The target is deoxyuridine 5'-triphosphate nucleotidohydrolase, or dUTPase, the enzyme that hydrolyses dUTP to dUMP. The site is an exposed β-strand together with the strands and loops around it. The binder, a 76-residue minibinder, pairs a strand of its own with that target strand and rests its second and third helices on the neighbouring surface.

Target sequence: MVNLKIKKIDDAAILPECAHEGDAGLDLFSVEEKVIKAGESALIGTGIQMELPPETEAQVRPRSGLALKHSITVLNSPGTIDEGYRGEVKIILINHGKEDFKVEKSMKIAQMVIKPVLKVKVEEVKELSSSDRGTGGFGSTGLKK

Starting binder sequence: QTEEELEAEFDALLEEFQNASMEDADDVMERAIEVLNKLVRLSGDKEKHYRLHEKMAESVATKPGGSGFVFESLFH

Co-folded model of the target and the binder:
């Protein structure tokens, strides 16, 4: 287990927290109240800065329930926050809908996962070693036709 | 201010963002968003809105040194 150091820079800031025990994702909360008109964008502050553990990055992504409800594919890759970033974590919200959307203080607006950054050396090989899963992809057992 | 003038301003702000320090990047992006919102209000061309948002998203994704910004799309 590693420590994620958080500095609050706004009295309304809420420390990132797991939504459920055992979840990798940490909720990020708005410190602002703002109406985003249909078709418009806004930059929303979280009121936190962070110090990532060595050799890690933060991947920030949409809340899964919101994406599923609206059947939306996020156009942008999940945001990556590098180990050295010390600025406020901010979320750019884009309202592609037809109605205004109200961001409220303490609203959950994104999730963040802390991930190790592995350095790899790419090696081309002619053969791969065997594995229990093989090349099947689904159900590596019980399908002995 | 014409649509063409606003687009040029938006492009210039995105270029300024690419070169901005961590300390300045937030302010530059805020200004870029203000111009983008003006363009959205002036133009009914939804294809143009999509391209402008995509351009902003790419600018964030490619910023040297990172930015700590994340996009989230909202639909209603």
């Amino acid at each position: 287990m590693v420590n994620l150091k958080i500095k609050k820079i706004d009295d309304a800031a809420i420390l990132p927290e797991c939504a459920h025990e055992g979840d990798a994702g940490l909720d990020l909360f708005s410190v602002e109240e703002k109406v985003i008109k249909a078709g418009e964008s806004a930059l929303i502050g979280t009121g936190i800065q962070m110090e990532l553990p060595p050799e890690t990055e933060a991947q920030v992504r949409p809340r899964s329930g919101l994406a599923l409800k609206h059947s939306i594919t996020v156009l942008n890759s999940p945001g990556t926050i590098d180990e050295g970033y010390r600025g406020e974590v901010k979320i750019i919200l884009i309202n592609h809908g037809k109605e205004d959307f109200k961001v409220e203080k303490s609203m959950k607006i994104a999730q963040m996962v802390i991930k190790p950054v592995l350095k790899v050396k790419v090696e081309e090989v002619k053969e791969l070693s065997s594995s229990d899963r093989g090349t099947g992809g689904f159900g590596s057992t019980g399908l002995k036709k | 201010q014409t649509e063409e003038e606003l687009e040029a301003e938006f492009d210039a702000l995105l270029e300024e963002f690419q070169n901005a320090s961590m300390e300045d990047a937030d302010d530059v992006m805020e200004r870029a968003i203000e111009v983008l919102n003006k363009l959205v209000r002036l133009s009914g061309d939804k294809e143009k809105h999509y391209r402008l948002h995509e351009k902003m998203a790419e600018s964030v994704a490619t910023k040297p040194g990172g930015s700590g910004f994340v996009f989230e799309s909202l639909f209603h």

All structures and binding outcomes here come from computational prediction, not from measurement. Each variant carries substitutions in the binder and is compared with the parent sequence, meaning the best design up to that point.

Once Val70→Ala and Phe71→Val are in place, the binder is predicted to bind the target more tightly. Both positions lie in the binder's strand. Ala70 keeps the backbone hydrogen bonds to target Lys90 and Ile92 and still touches Val60, though no longer Gly79. Val71 gives up target Asn76 but stays against Ile92 and Ile94, and binder Met56 now settles onto those same isoleucines. Smaller strand side chains may let the rest of the binder sit closer, although the two effects cannot be separated here. Both substitutions enter the parent sequence.

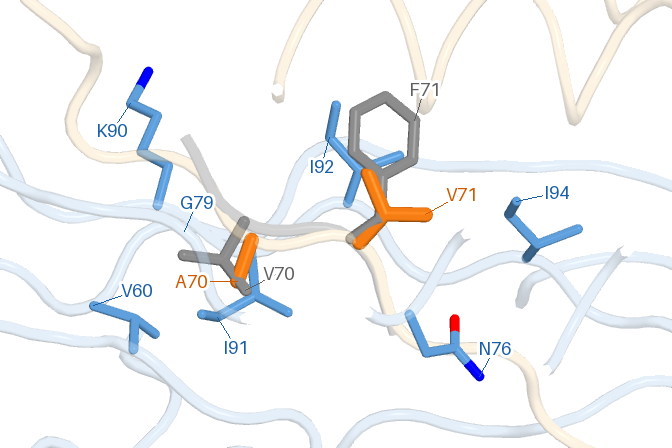
Val70→Ala and Phe71→Val beside target Val60, Lys90, Ile92 and Ile94, with old side chains in gray, new ones in orange and target residues in blue. Here and below, any dashes link polar atoms that lie close in one sampled model; the text follows the consensus of the predictions, so the two can differ.

The His76→Glu variant is predicted to bind about as strongly as the parent sequence. At the binder's C-terminus, histidine rests against target Glu99 and hydrogen-bonds to its backbone. Glutamate instead uses its own backbone to bond with target His70, while binder Phe69 loses touch with target Leu43. The tail seems able to trade one modest contact for another. His76 stays.

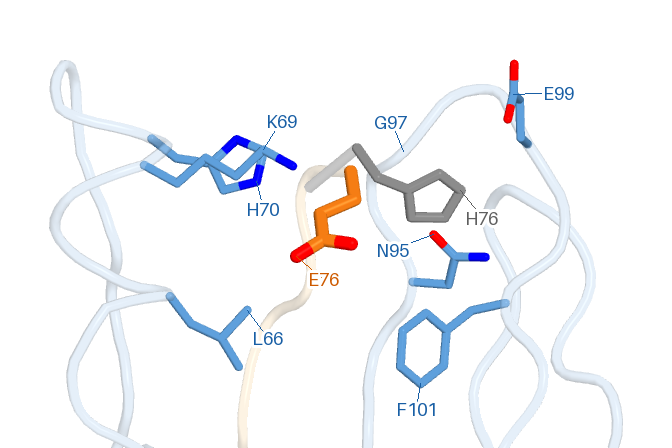
His76→Glu with target His70, Asn95, Glu99 and Phe101.

Swapping in Arg41→Ala and Phe75→Trp is expected to leave a weaker binder. Arg41, in the second helix, forms a salt bridge with target Glu40, whereas alanine has neither the reach nor the charge and makes no lasting contact. In the tail, tryptophan keeps target His96 but exchanges Lys69 and Ile72 for Leu66. The missing salt bridge is a plausible cause, though the larger ring may contribute. Neither substitution is kept.

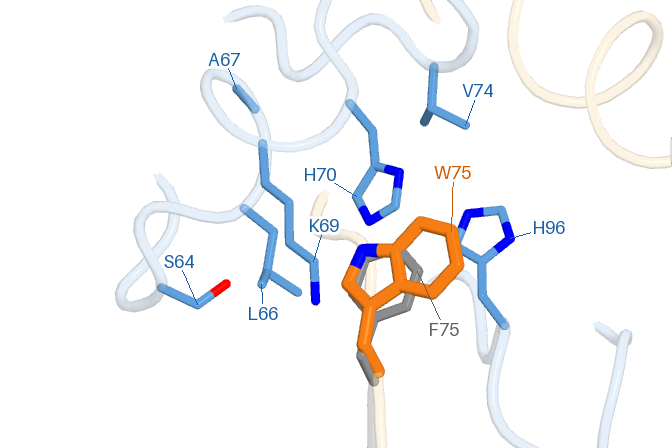
Phe75→Trp with target Leu66, Lys69 and His96.

With Glu72→Trp in the strand, the modelled binder holds the target more loosely. Glutamate lies against target Pro62 and Leu93 and hydrogen-bonds to the backbone of Arg63. Tryptophan loses that bond, preserves the strand pairing, and also reaches target Arg61, Ile91, Ile109 and Ala110. Notice that touching more residues does not guarantee a better fit: the rigid indole may simply be too bulky for this recess. The parent sequence is unchanged.

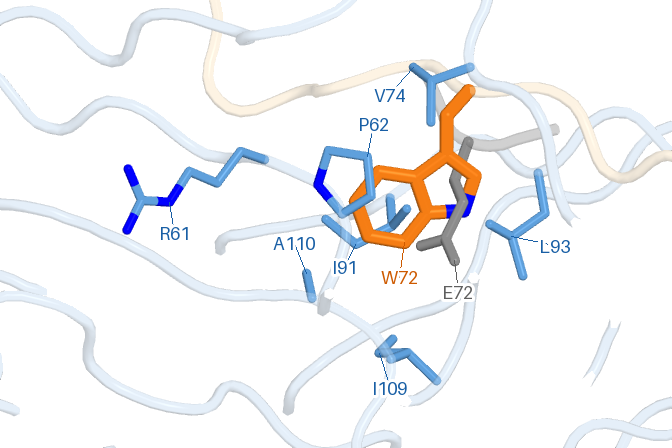
Glu72→Trp among target Arg61, Pro62, Ile91, Leu93, Ile109 and Ala110.

For the variant carrying Ala57→Met and Phe69→Asp, computed binding is weaker than for the parent sequence. In the third helix, Ala57 only grazes target Leu75, while methionine lies against both Leu75 and Ile94. At the start of the binder's strand, however, aspartate abandons the phenylalanine's contacts with target Leu43 and Lys90. The whole binder shifts, and target Lys90 loses both its salbridge partner, binder Asp26, and its backbone bond to binder Gly68. A charged group probably suits the surface near target Leu43 poorly, but the longer methionine could also drive the shift. Both are dropped.

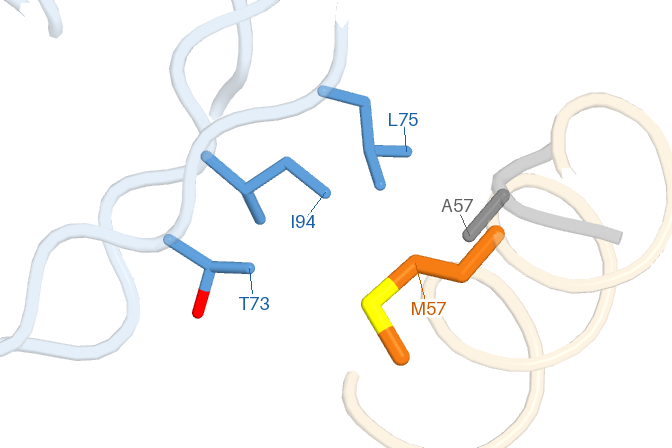
Ala57→Met with target Thr73, Leu75 and Ile94.

Introducing Glu72→Val leaves a binder predicted to be about equally good. Valine cannot make the side-chain hydrogen bond to target Arg63, but it keeps Pro62 and Leu93, adds Ile91 and maintains the backbone pairing. A little extra nonpolar contact, from a residue well suited to strands, may offset the lost bond. The parent sequence retains Glu72.

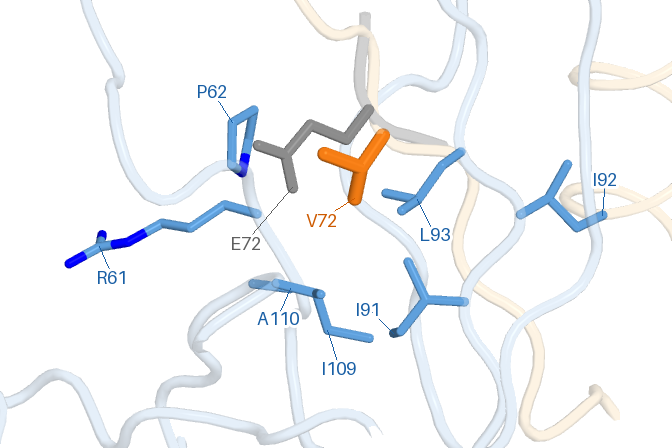
Glu72→Val with target Pro62, Ile91 and Leu93.

Once Asp26→His and Glu54→Ile are made, predicted binding loosens. Asp26, in the second helix, forms a salt bridge with target Lys90 while sitting near the like charge of Glu88. Histidine still touches target Lys90 and hydrogen-bonds to Tyr85, but the salt bridge is gone. Binder position 54 contacts target Leu75 with either side chain, so the lost charge pair is the more visible explanation, though it is not tested alone. Neither substitution goes forward.

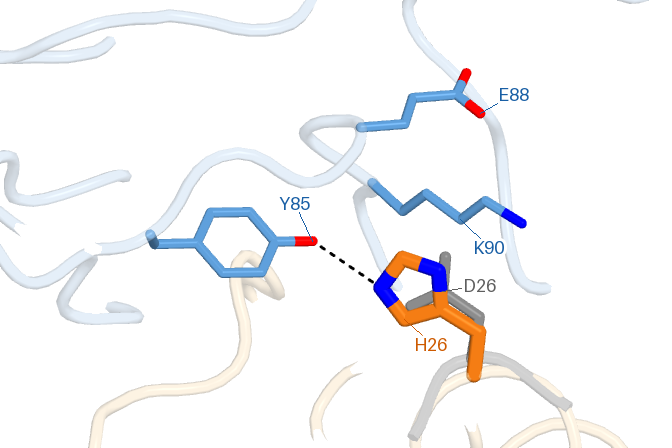
Asp26→His with target Tyr85, Glu88 and Lys90.

The Phe69→Ile variant is computed to bind more strongly than the parent sequence. Both side chains touch target Leu43, but isoleucine leans on Ile92 where the ring leans on Lys90. A branched aliphatic residue probably nests better between these two hydrophobic target side chains, and β-branching also favors the strand conformation. As the only change, Ile69 earns the credit, and it joins the parent sequence.

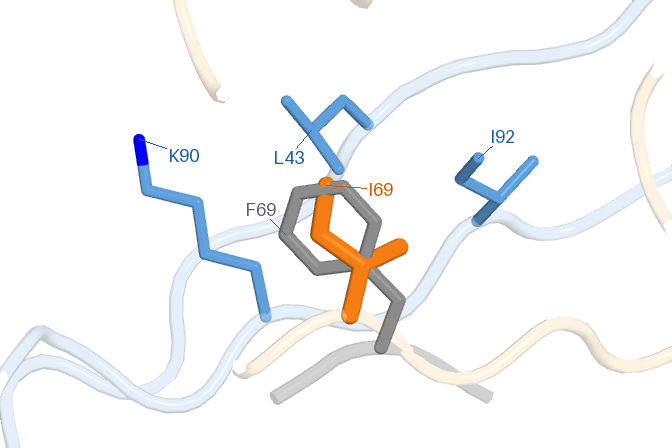
Phe69→Ile with target Leu43, Lys90 and Ile92.

Swapping in Asn37→Val and Tyr50→Glu gives a binder that is predicted to be weaker. Valine, in the second helix, stays against target Glu40 but cannot reproduce the asparagine's hydrogen bond to the backbone of Ser41. In the third helix, glutamate loses the tyrosine's contacts with target Leu75 and His96. Binder Ile33, Val40 and His53 also shed contacts, which suggests that both helices are seated less well. The pair is set aside.

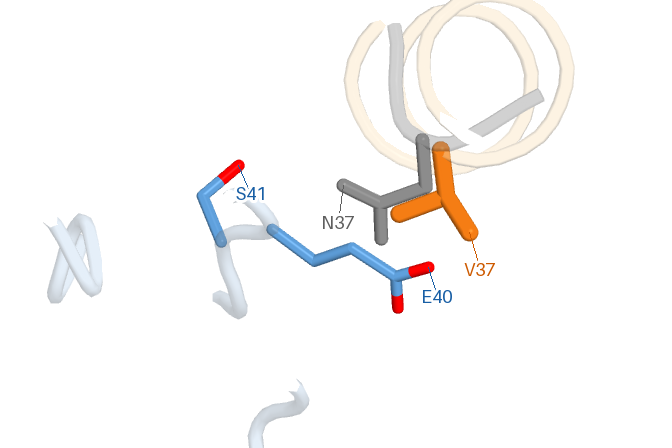
Asn37→Val with target Glu40 and Ser41.

With Glu54→Tyr and Gly68→Ile in place, the binder is predicted to bind far more loosely. Tyrosine touches target Leu75 just as glutamate does. Gly68, in the loop leading into the binder's strand, makes a backbone hydrogen bond to target Lys90. Isoleucine instead lies against target Ile81 and Tyr85, and the backbone bonds from binder positions 68 and 70 to Lys90 both disappear, although new contacts form elsewhere. Glycine probably permits a close approach or backbone shape that isoleucine cannot, but a contribution from Tyr54 is not excluded. Both are discarded.

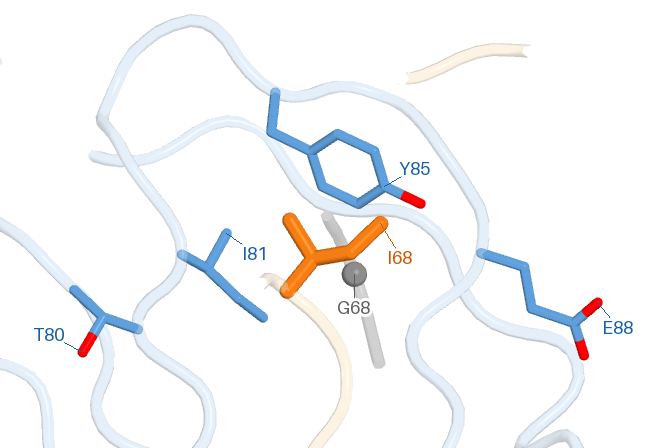
Gly68→Ile with target Thr80, Ile81, Tyr85 and Glu88.

For the variant combining His53→Asn and Glu72→Ile, modelled binding is stronger than for the parent sequence. Asn53, in the third helix, stays on target Ile94 but gives up the histidine's hydrogen bond to Ser41 and its contact with His96. Ile72 keeps the strand pairing and adds target Arg61 and Ile91 to Pro62 and Leu93. Isoleucine may fill this recess more fully than valine without the bulk of tryptophan, although Asn53 could share in the gain. Both are carried into the parent sequence.

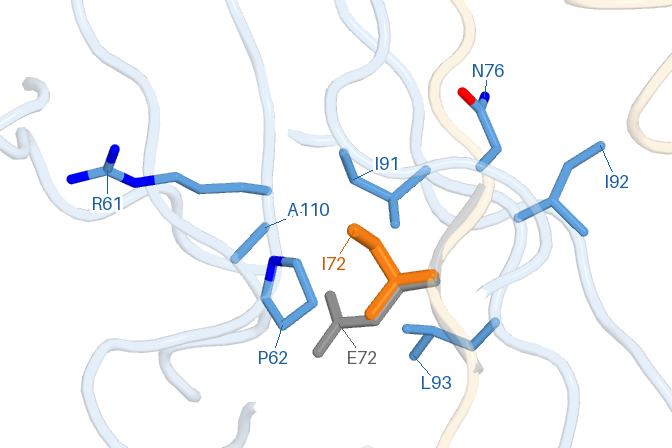
Glu72→Ile with target Arg61, Pro62, Ile91 and Leu93.

Putting in Met22→Glu and Asp26→Ala is expected to leave about as good a binder. Loop position 22 rests on target Tyr85 either way, and Ala26 still touches target Lys90 without a salt bridge. This tempers our reading of Asp26→His: the charge pair appears dispensable, at least in this background, so that earlier loss may owe something to histidine itself or to Ile54. The parent sequence stays as it is.

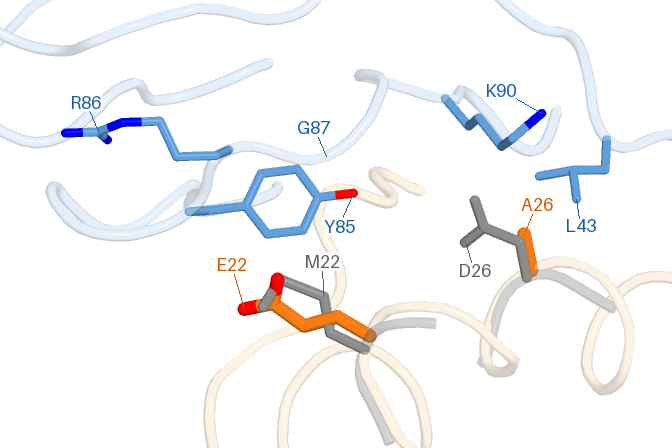
Met22→Glu and Asp26→Ala with target Leu43, Tyr85 and Lys90.

Once Ala57→Leu is made, the binder is predicted to bind much as before. In the current parent sequence, this third-helix alanine only brushes target Asn76, and leucine reaches Pro78 instead. There appears to be room for a larger side chain, but little reward for touching this part of the target. Ala57 remains.

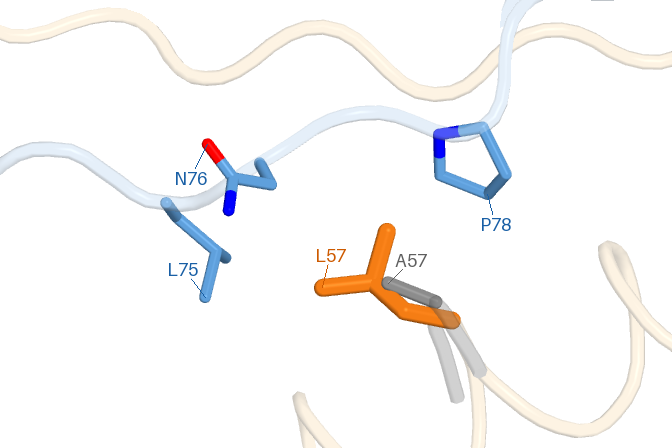
Ala57→Leu with target Leu75, Asn76 and Pro78.

The variant with Met22→Leu and Ile33→Leu is computed to bind about as strongly as the parent sequence. Leu22 maintains the contact with target Tyr85. Leu33, in the second helix, loses target Ser41 but still covers Ala42, Leu43 and Ile92. These conservative exchanges preserve the hydrophobic contacts, which is probably why little changes. Neither is taken up.

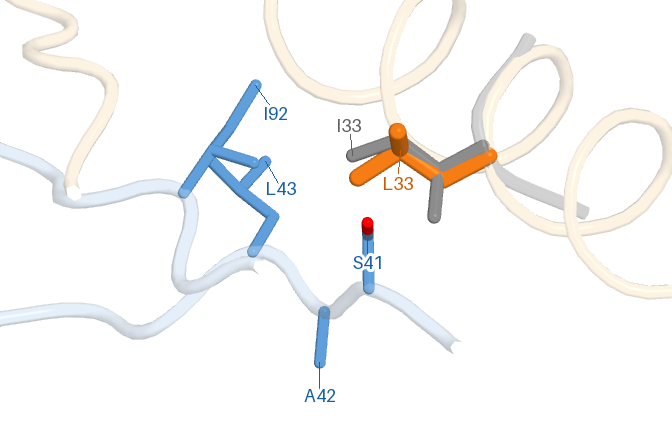
Ile33→Leu with target Ser41, Ala42, Leu43 and Ile92.

Swapping in Tyr50→Glu and Leu74→Val leaves predicted binding roughly level. Tyr50, which now rests on target Thr73, gives way to a glutamate with no stable contact. At the strand's end, Val74 retains the leucine's packing against target Leu93 and Phe101 and its backbone bonds to Ile94 and His96. Since Glu50 is tolerated here, Asn37→Val becomes the likelier cause of the earlier loss, although the parent sequences differ. Tyr50 and Leu74 stay.

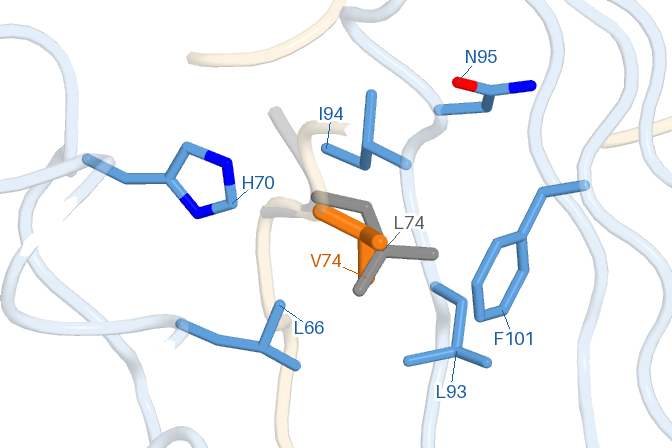
Leu74→Val with target Leu93, Ile94 and Phe101.

With Leu36→Phe and Val71→Phe together, the modelled binder grips the target less tightly. Leu36, in the second helix, hardly reaches target Ser41, whereas phenylalanine meets Glu40, Ser41 and Ile94. Phe71 regains target Asn76, but binder Met56 loses target Ile92 and Ile94. This mirrors the first variant and suggests that a ring at position 71 keeps Met56 off that surface, though Phe36 may add crowding of its own. Neither is retained.

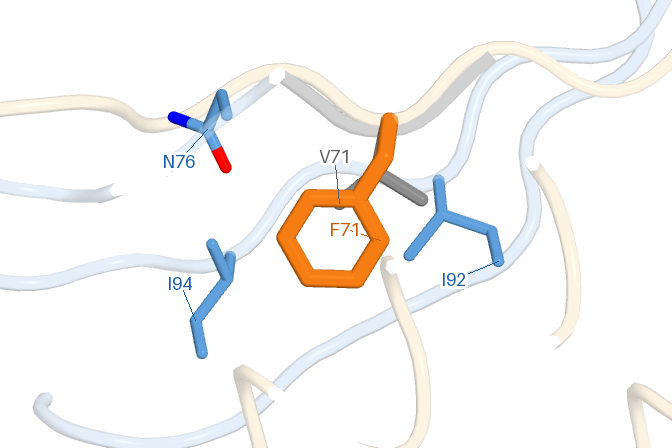
Val71→Phe with target Asn76, Ile92 and Ile94.

For the Tyr50→Gln and Phe75→Ile variant, predicted binding is about level with the parent sequence. Glutamine loses the contact with target Thr73. In the tail, where phenylalanine lies against target His96, isoleucine only skims His70 and His96. Contacts thin at both positions without a clear penalty, so these side chains probably contribute little. The parent sequence is kept.

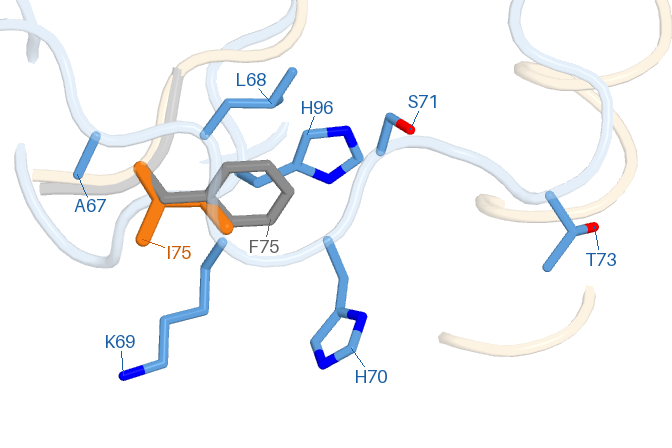
Phe75→Ile with target His70, Thr73 and His96.

Introducing Glu54→Lys is expected to give an about equally good binder. Both residues reach from the third helix to target Leu75. Reversing the charge makes little difference, which suggests that the contact uses the aliphatic stem common to both side chains. Glu54 stays.

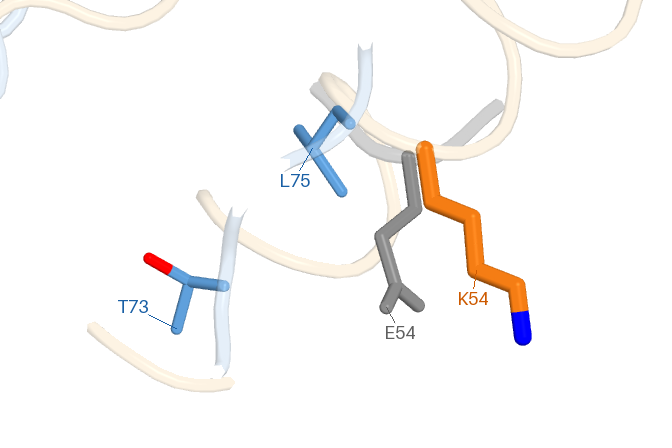
Glu54→Lys with target Thr73 and Leu75.

The best design overall carries His53→Asn, Phe69→Ile, Val70→Ala, Phe71→Val and Glu72→Ile. It is predicted to bind far better than the starting design, and its interface is modelled with confidence.

Final binder sequence: QTEEELEAEFDALLEEFQNASMEDADDVMERAIEVLNKLVRLSGDKEKHYRLNEKMAESVATKPGGSGIAVISLFH

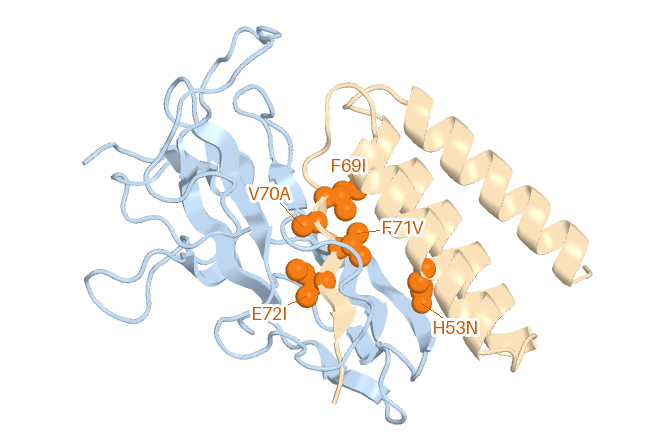
The whole final complex, with the target in pale blue, the binder in pale orange and the side chains that differ from the start as orange spheres.

Taken together, the predictions favor a binder whose residues 68 to 74 pair, backbone to backbone, with target Lys90, Ile92, Ile94 and His96. They favor glycine at binder position 68, followed by compact nonpolar side chains: isoleucine at 69 against target Leu43 and Ile92, alanine at 70 against Val60, valine at 71 over Ile92 and Ile94, and isoleucine at 72 among Pro62, Ile91 and Leu93. Of these, only Ile69 shows its benefit in isolation. At binder position 74, either leucine or valine appears adequate to cover target Leu93 and Phe101.

Around the strand, the favored design covers the same hydrophobic target face with binder Met29, Ile33 and Met56. It also keeps binder Asn37 for a hydrogen bond to target Ser41, and binder Arg41 for a salt bridge to target Glu40. Binder positions 22, 50, 54, 75 and 76 look more permissive, as do 26 and 57 for some replacements.

The predictions argue against aromatic bulk at binder positions 69, 71 and 72, and, less directly, against aspartate at 69 or stripping the polar groups from 37 and 41. Above all, they favor leaving the entry to the strand undisturbed, since the largest predicted loss accompanies a bulky residue at binder position 68 and broken backbone pairing with target Lys90.